Our target is the ribosome hibernation promoting factor from Gammaproteobacteria.

The target sequence: MQITITDDGIKVTDALKQYILDKFKRLERITHKTTTIHITLSLENLDQVAKALVHTHGTEFYASAENESLYPAIDTLIDRIEQQINKHKQKIKEKRHDRSEKYGPEESKEL

The starting nanobody, numbered sequentially along the chain: DVQLQASGGGSVQAGGSLRLSCVASQNVSDLDLVGWYRQVPGSQRERVALIAGSKIRYAGSVEGRFTISRDNAKNSIYLQMNNLKPEDSAVYYCRATYGKTYWGQGTQVTVSS

Folding the sequences together gives this model.
């Protein structure tokens, strides 16, 4: 899993970098080892904004979060990304389960 | 932990100027975010001015009148407040982040009409 952090001219201290790396490490258990994570940090007006683009399993996941400080924004960001990945993995399991059943032409219409 | 000491508040007439200072216990260039907030009794603290790296941002109500700056040699951040208005009266706080959030003690600014 590869994590890249970019900014738009804000300061990314060692404390902030380590916080991001530690928080996003929990994605390792739900992603491929070849997963790439691009995190963008910015100051939009008075809001600290964190964005994540995660590429795993041939799928992309995107989330954004904002706060007065980047640390709570990172907490929200990782929660949103994890929820998206888990929802996608559940949809794949449901489609795989439906295809493996020998019930006839019953079709799933859920995404 | 980062310790912050704010000073420079006082009373001025409308149209006057004040300069607030905040001294940090470590180099301010090593902090993620530094800035000034203000609070009127009975209200939430509001953001006034922020520095994050090379980026500086102001609340719309103070833009053009207030200037935030830092002096790394003195471990200090400043708020130059010009053309002060009665609605700028508040307790002003400096804030910094580095792993977590740190607040200075408030300094009172009072602007009379």
């Amino acid at each position: 899993m590869q994590i890249t952090i970019t900014d738009d001219g804000i300061k990314v201290t060692d404390a902030l970098k380590q916080y991001i790396l530690d928080k996003f490490k929990r994605l390792e258990r739900i992603t491929h080892k070849t997963t790439t994570i691009h995190i963008t940090l910015s100051l939009e007006n008075l809001d600290q904004v964190a964005k994540a683009l995660v590429h795993t399993h041939g799928t992309e996941f995107y989330a954004s979060a904002e706060n007065e400080s980047l640390y709570p924004a990172i907490d929200t960001l990782i929660d949103r990304i994890e929820q998206q990945i888990n929802k996608h993995k559940q949809k794949i399991k449901e489609k795989r389960h439906d295809r493996s059943e020998k019930y006839g032409p019953e079709e799933s219409k859920e995404l | 932990d980062v310790q912050l000491q704010a000073s420079g508040g006082g009373s001025v007439q409308a149209g006057g100027s004040l300069r607030l200072s905040c001294v940090a216990s470590q180099n301010v260039s090593d902090l993620d975010l530094v800035g000034w907030y203000r609070q009127v009794p009975g209200s939430q603290r509001e953001r006034v001015a922020l520095i994050a790296g090379s980026k500086i941002r102001y609340a719309g109500s103070v833009e053009g009148r207030f200037t935030i700056s830092r002096d790394n040699a003195k471990n200090s951040i400043y708020l130059q407040m010009n053309n002060l208005k009665p609605e700028d009266s508040a307790v002003y706080y400096c804030r910094a982040t580095y792993g977590k959030t740190y607040w200075g003690q408030g300094t009172q600014v009072t602007v009379s009409s």

Every structure and outcome here is a computer prediction, and none is a laboratory measurement.

We begin with L31D, in the binder's CDR1, where the leucine only grazes the target's K11 and T13. All told, this mutant is predicted to bind more weakly. It has no reliable placement on the target, so we cannot say what the aspartate does.

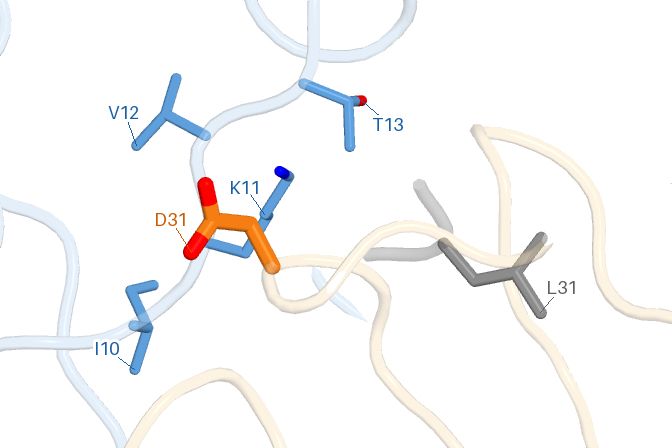
L31D laid onto the earlier design's pose, with the old side chain gray, the new one orange and target residues I10 to T13 blue. Dashes in these pictures mark polar contacts in a single prediction; some don't hold up in repeat predictions, and the text doesn't count them.

Next is A52F, in CDR2, where the alanine rests against I10 in a target loop. Relative to the working design, still our starting sequence, predicted binding deteriorates. The binding geometry becomes uncertain; perhaps a space that suits a methyl group cannot take a ring.

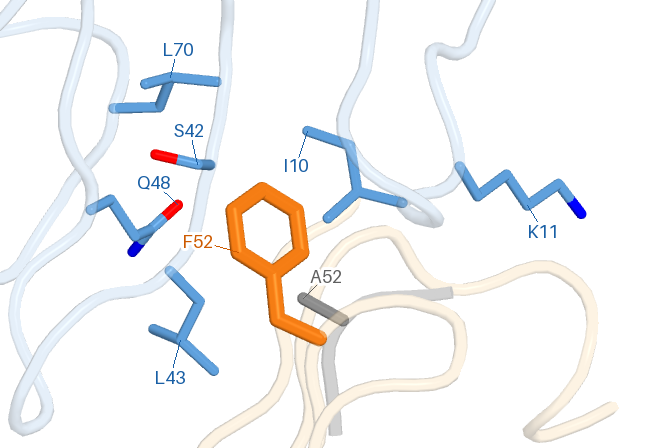
A52F among target residues including I10, L43 and Q48.

Now consider L31V+S54R. The binder's L31 is peripheral, while its S54 in CDR2 hydrogen bonds to the backbone of the target's G9, partly through its own backbone. The predicted change in binding is a decrease. No convincing complex emerges. Arginine may be too bulky so near the target backbone, but either substitution could be responsible.

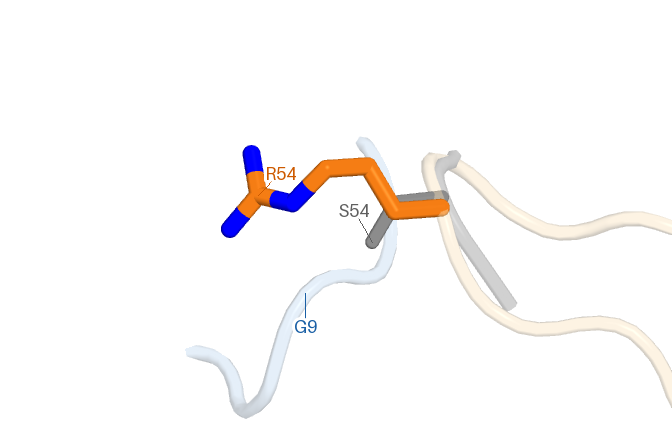
S54R beside the target's G9.

L31F puts an aromatic ring in place of that leucine at the edge of the target's K11 and T13. The predicted consequence is stronger binding, and this becomes the working design. The phenylalanine touches the same residues just as lightly, so the contacts do not explain the gain.

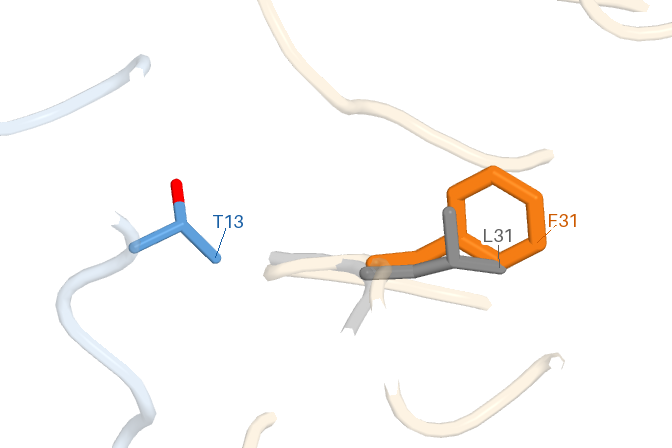
L31F beside the target's T13.

A52F+T97D changes the alanine against the target's I10 and a CDR3 threonine that now just brushes the target's S69 and Y71. The modeled complex suggests much looser binding. Its arrangement is unresolved. Since A52F was unfavorable alone, we cannot judge the aspartate from this pair.

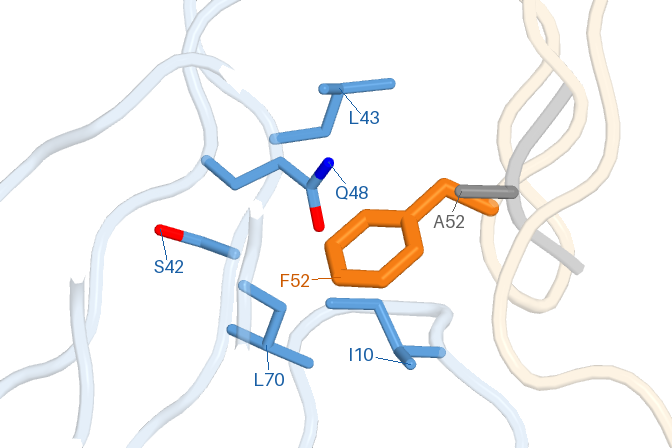
A52F with target residues including I10, L43 and L70.

D32S+L33K alters two neighbors in CDR1. D32 hydrogen bonds to and lies against the target's T13 and Y71, and L33 leans on Q48 in a target strand. Overall, this mutant is expected to bind far more weakly. With no dependable pose, we can only suspect that losing the aspartate's hydrogen bonds contributes.

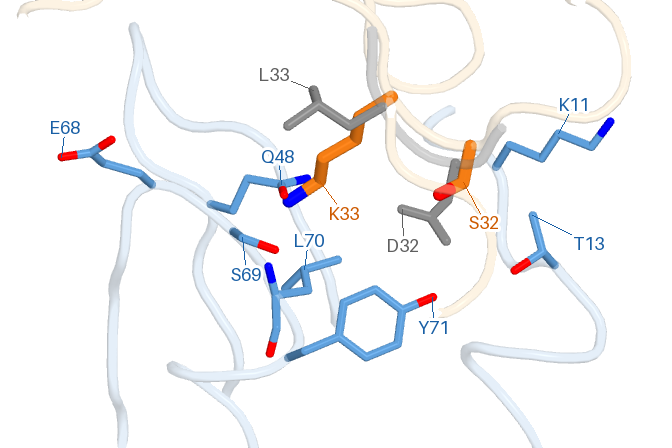
D32S+L33K laid onto the earlier design's pose, near target residues T13, Q48 and Y71.

L33N+T97D replaces the leucine against the target's Q48 and the threonine skimming its S69 and Y71. Against the working design, predicted binding improves greatly, and we carry both substitutions forward.

N33 hydrogen bonds to Q48, and D97 to S69. Elsewhere, the binder's D32 gains contact with the target's L16, and framework Y37 hydrogen bonds to the target's E68. The binder's R95 loses its salt bridge to E68, and its Y98 loses contact with T13. Pairing polar side chains with polar target groups plausibly helps, though we cannot divide the credit.

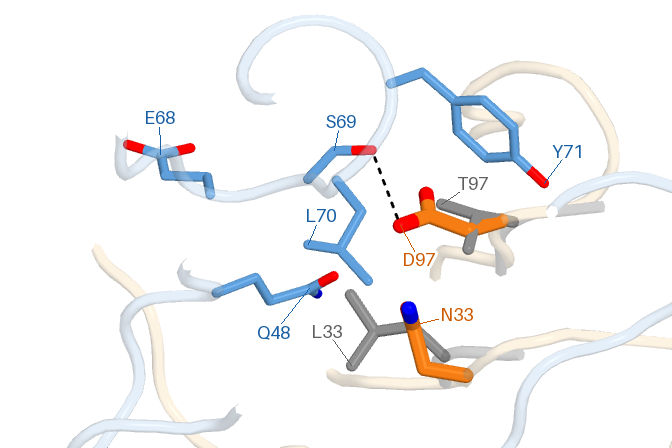
L33N+T97D with target residues including Q48, E68 and S69.

We turn to S29T+D32S, both in CDR1. S29 makes a backbone hydrogen bond to the target's K11, while D32 hydrogen bonds to T13 and Y71 and also touches L16. The computed change is a large decrease in binding. T29 keeps the backbone bond, but S32 makes only faint contact and loses the hydrogen bonds, which makes it the likelier cause.

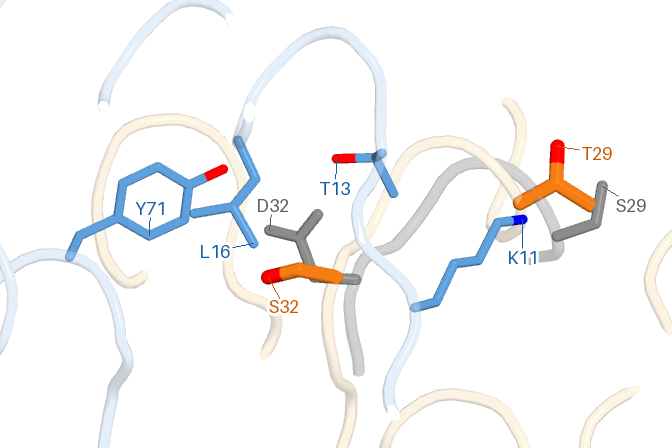
S29T+D32S with target residues K11, T13, L16 and Y71.

In A59H+D97E, the CDR2 alanine is barely within reach of the target's L46, and the CDR3 aspartate hydrogen bonds to its S69. The expected consequence is strengthened binding, so both join the working design.

H59 remains marginal. E97 keeps the S69 bond and now nestles against S69 and Y71, at the start of a target helix. The binder's Y98 regains T13, while its N33 loses the bond to Q48. Glutamate's extra methylene offers a reasonable explanation, although histidine may contribute.

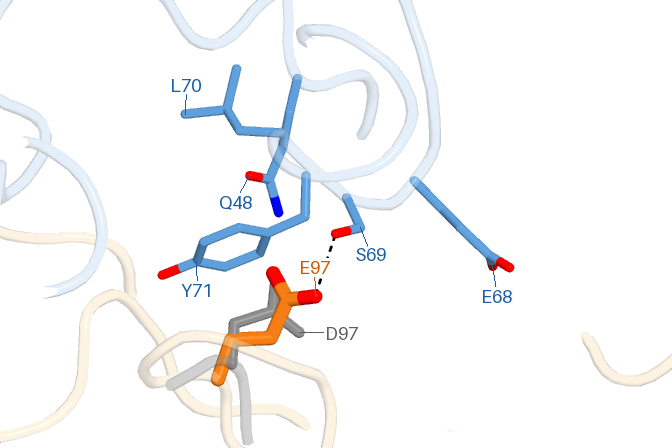
D97E with target residues including S69, L70 and Y71.

G53N+Y98W changes a CDR2 glycine skirting the target's G9 to K11 loop, and a CDR3 tyrosine lying against the target's T13 and A15. The model suggests that binding loosens sharply. It settles on no trustworthy arrangement. Both replacements are larger, so crowding at either site is possible.

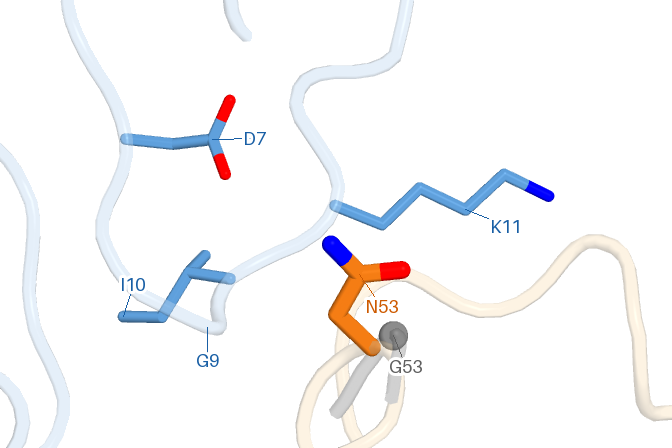
G53N beside target residues D7, G9, I10 and K11.

Next comes K55R+G99L. In CDR2, K55 forms a salt bridge and a hydrogen bond with the target's D8 and contacts G9 and L43. In CDR3, G99 hydrogen bonds through its backbone to the target's Y71. On balance, the mutant is predicted to bind far more weakly.

R55 keeps the bonds to D8 but trades L43 for I10, and L99 keeps its bond and reaches A15. Nearby, the binder's E97 shifts its hydrogen bond from S69 to the L70 backbone, and its D32 no longer nestles against T13. The larger residues may displace their neighbors.

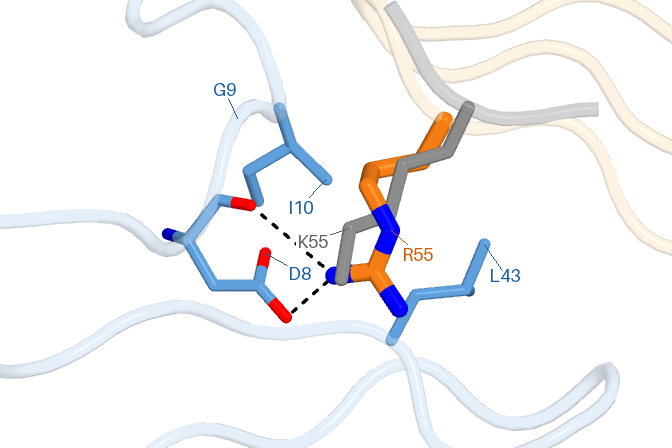
K55R with target residues D8, G9, I10 and L43.

D30L+D32E takes us back to CDR1, where D30 hardly meets the target's K11 and T13, and D32 holds T13, L16 and Y71. Compared with the working design, modeled binding deteriorates badly. L30 stays peripheral, and E32 keeps the hydrogen bonds but loses L16. The binder's Y98 also loses A15, and its R95 loses a bond to the E68 backbone. Side-chain length may matter at 32, though D30L could share the blame.

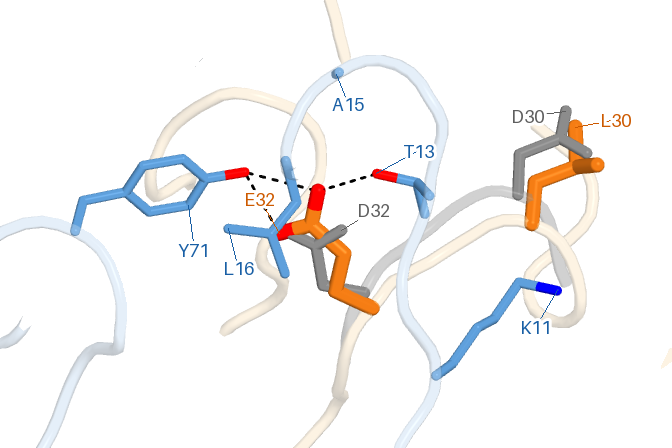
D30L+D32E with target residues including T13, L16 and Y71.

D32H changes only the aspartate that bridges the target's T13 and Y71. The predicted change is a steep decrease in binding. Histidine touches L16 but makes neither hydrogen bond, and the binder's R57, R95 and Y98 lose contacts too. This single substitution suggests that the short carboxylate helps seat the whole interface.

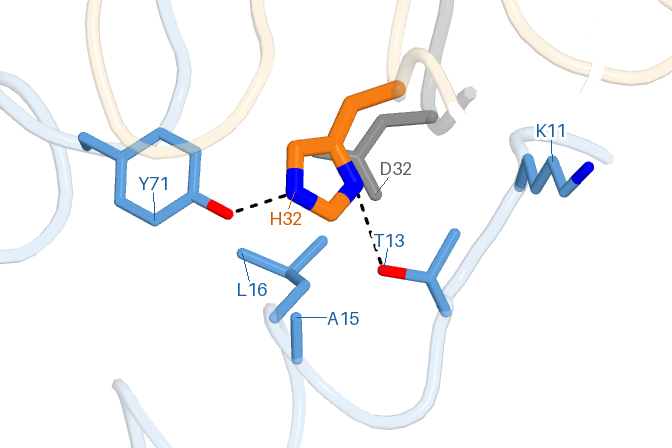
D32H with target residues including T13, L16 and Y71.

Y98L replaces the ring resting on the target's T13 and helical A15. The computed consequence is greatly weakened binding. Leucine only brushes these residues and Y71, and the binder's R57 loses the target's L46. A flat ring probably covers this patch better than a branched chain.

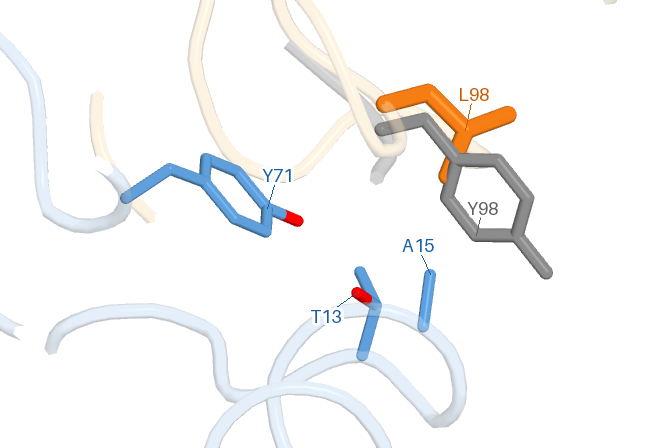
Y98L with target residues T13, A15 and Y71.

T101S trims a CDR3 threonine at the fringe of the target's S69. The modeled complex suggests essentially unchanged binding, and we keep the threonine. Serine is equally peripheral, so the methyl group seems to matter little, even though the binder's Y37 loses its hydrogen bond to E68.

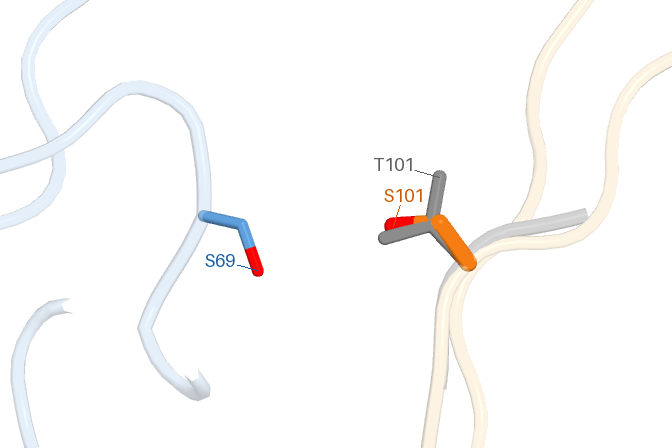
T101S beside the target's S69.

N33S shortens a CDR1 asparagine that now has only glancing contact with the target's Q48. All told, this mutant is predicted to bind much more weakly. Serine grazes Q48 in the same way, and the contacts leave the loss unexplained.

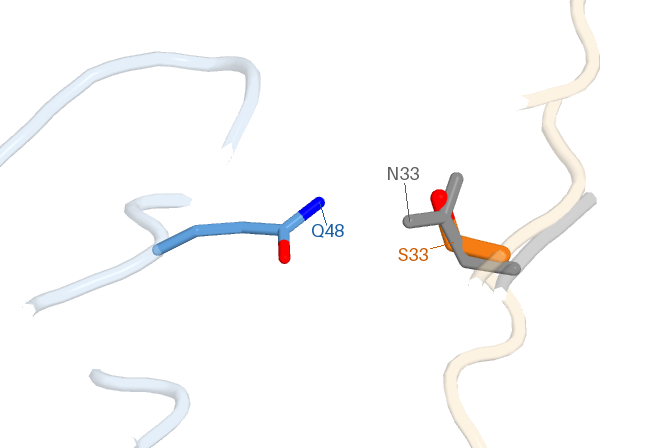
N33S beside the target's Q48.

Y98R+G99A changes the tyrosine on the target's T13 and A15, and the glycine whose backbone bonds to Y71. Relative to the working design, predicted binding falls a long way. R98 retains A15 but loses T13, while A99 keeps the backbone bond. The binder's R95 and E97 gain bonds to S69 and the L70 backbone respectively, and its K55 loses L43. Removing the ring is a plausible cause, but both mutants that replace G99 show those same new bonds, hinting at a shifted loop.

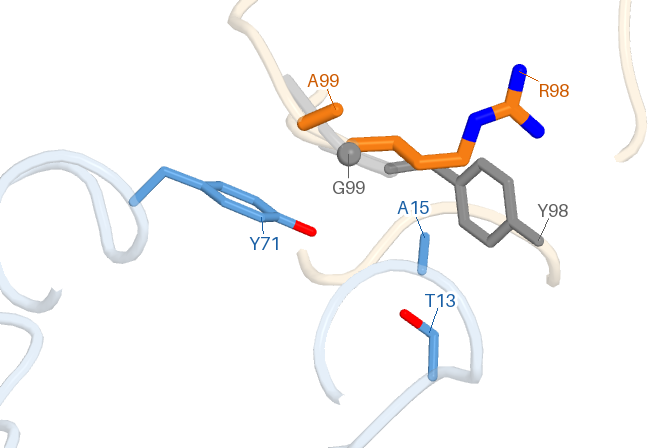
Y98R+G99A with target residues T13, A15 and Y71.

D32L+G53A replaces the aspartate bonded to the target's T13 and Y71, and the glycine beside its G9 to K11 loop. The expected change in binding is a large decrease. The model cannot place this mutant with any certainty. Leucine's side chain cannot hydrogen bond, which may be enough, though alanine could also crowd the loop.

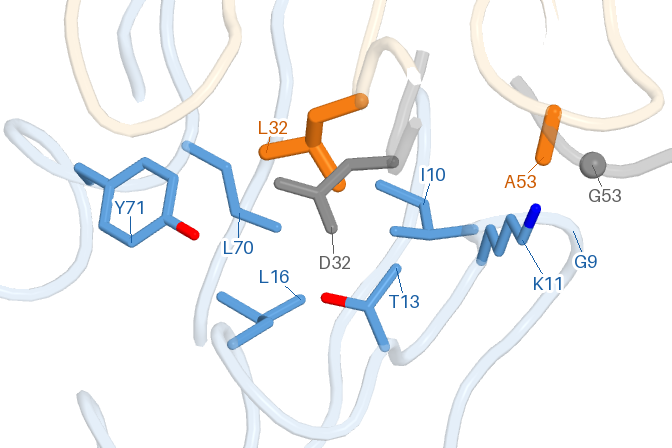
D32L+G53A with target residues including I10, T13 and Y71.

D32H+E97D changes two acids that flank the target's Y71, with D32 also bonded to T13 and E97 to S69. The predicted consequence is much weaker binding. There is no credible complex to inspect. D32H was already costly alone, so the effect of shortening E97 stays unclear.

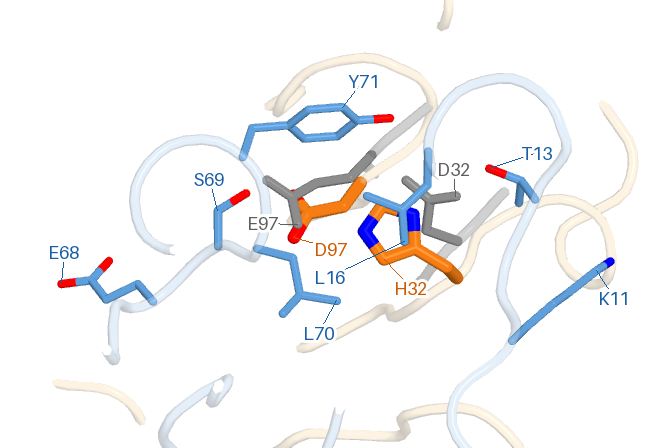
D32H+E97D with target residues including T13, S69 and Y71.

The best design overall carries L31F+L33N+A59H+T97E. It is predicted to bind far better than the start, with a confidently modeled interface.

Its sequence: DVQLQASGGGSVQAGGSLRLSCVASQNVSDFDNVGWYRQVPGSQRERVALIAGSKIRYHGSVEGRFTISRDNAKNSIYLQMNNLKPEDSAVYYCRAEYGKTYWGQGTQVTVSS

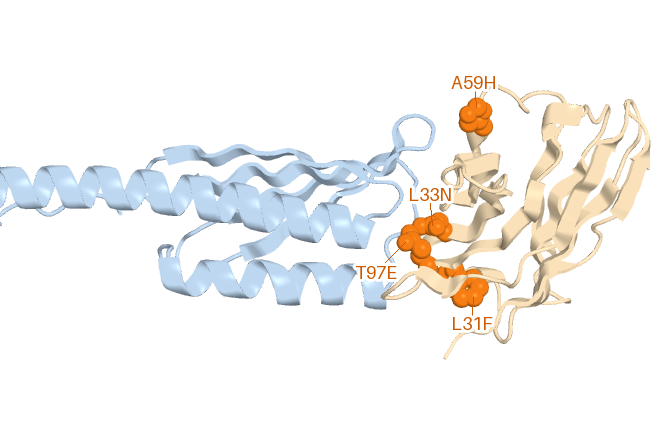
The final complex, with the target pale blue, the binder pale orange and side chains that differ from the start as orange spheres.

So what does this target want? Around its T13, A15, L16 and Y71, the predictions favor a short hydrogen-bonding acid at binder position 32 and tyrosine at 98. Glutamate at 97 appears well suited to bonding with S69 while resting on Y71. Phenylalanine at 31 and asparagine at 33 are also favored, for reasons the contacts leave open.

Along the target's D8 to K11 loop, the favored design keeps small binder residues at 52 to 54, a lysine at 55 to pair with D8, and a backbone bond from S29. The binder's Y37, R47, L50, R57 and R95 cover the target's L43 to D47 stretch and E68, although none of them was varied.

The predictions argue against replacing the binder's D32 or Y98, shortening N33, or putting a large ring at 52. Enlarging G53, S54, K55 or G99 also looks risky, though those were changed only in pairs. Even a residue that hardly touches the target can change predicted binding considerably.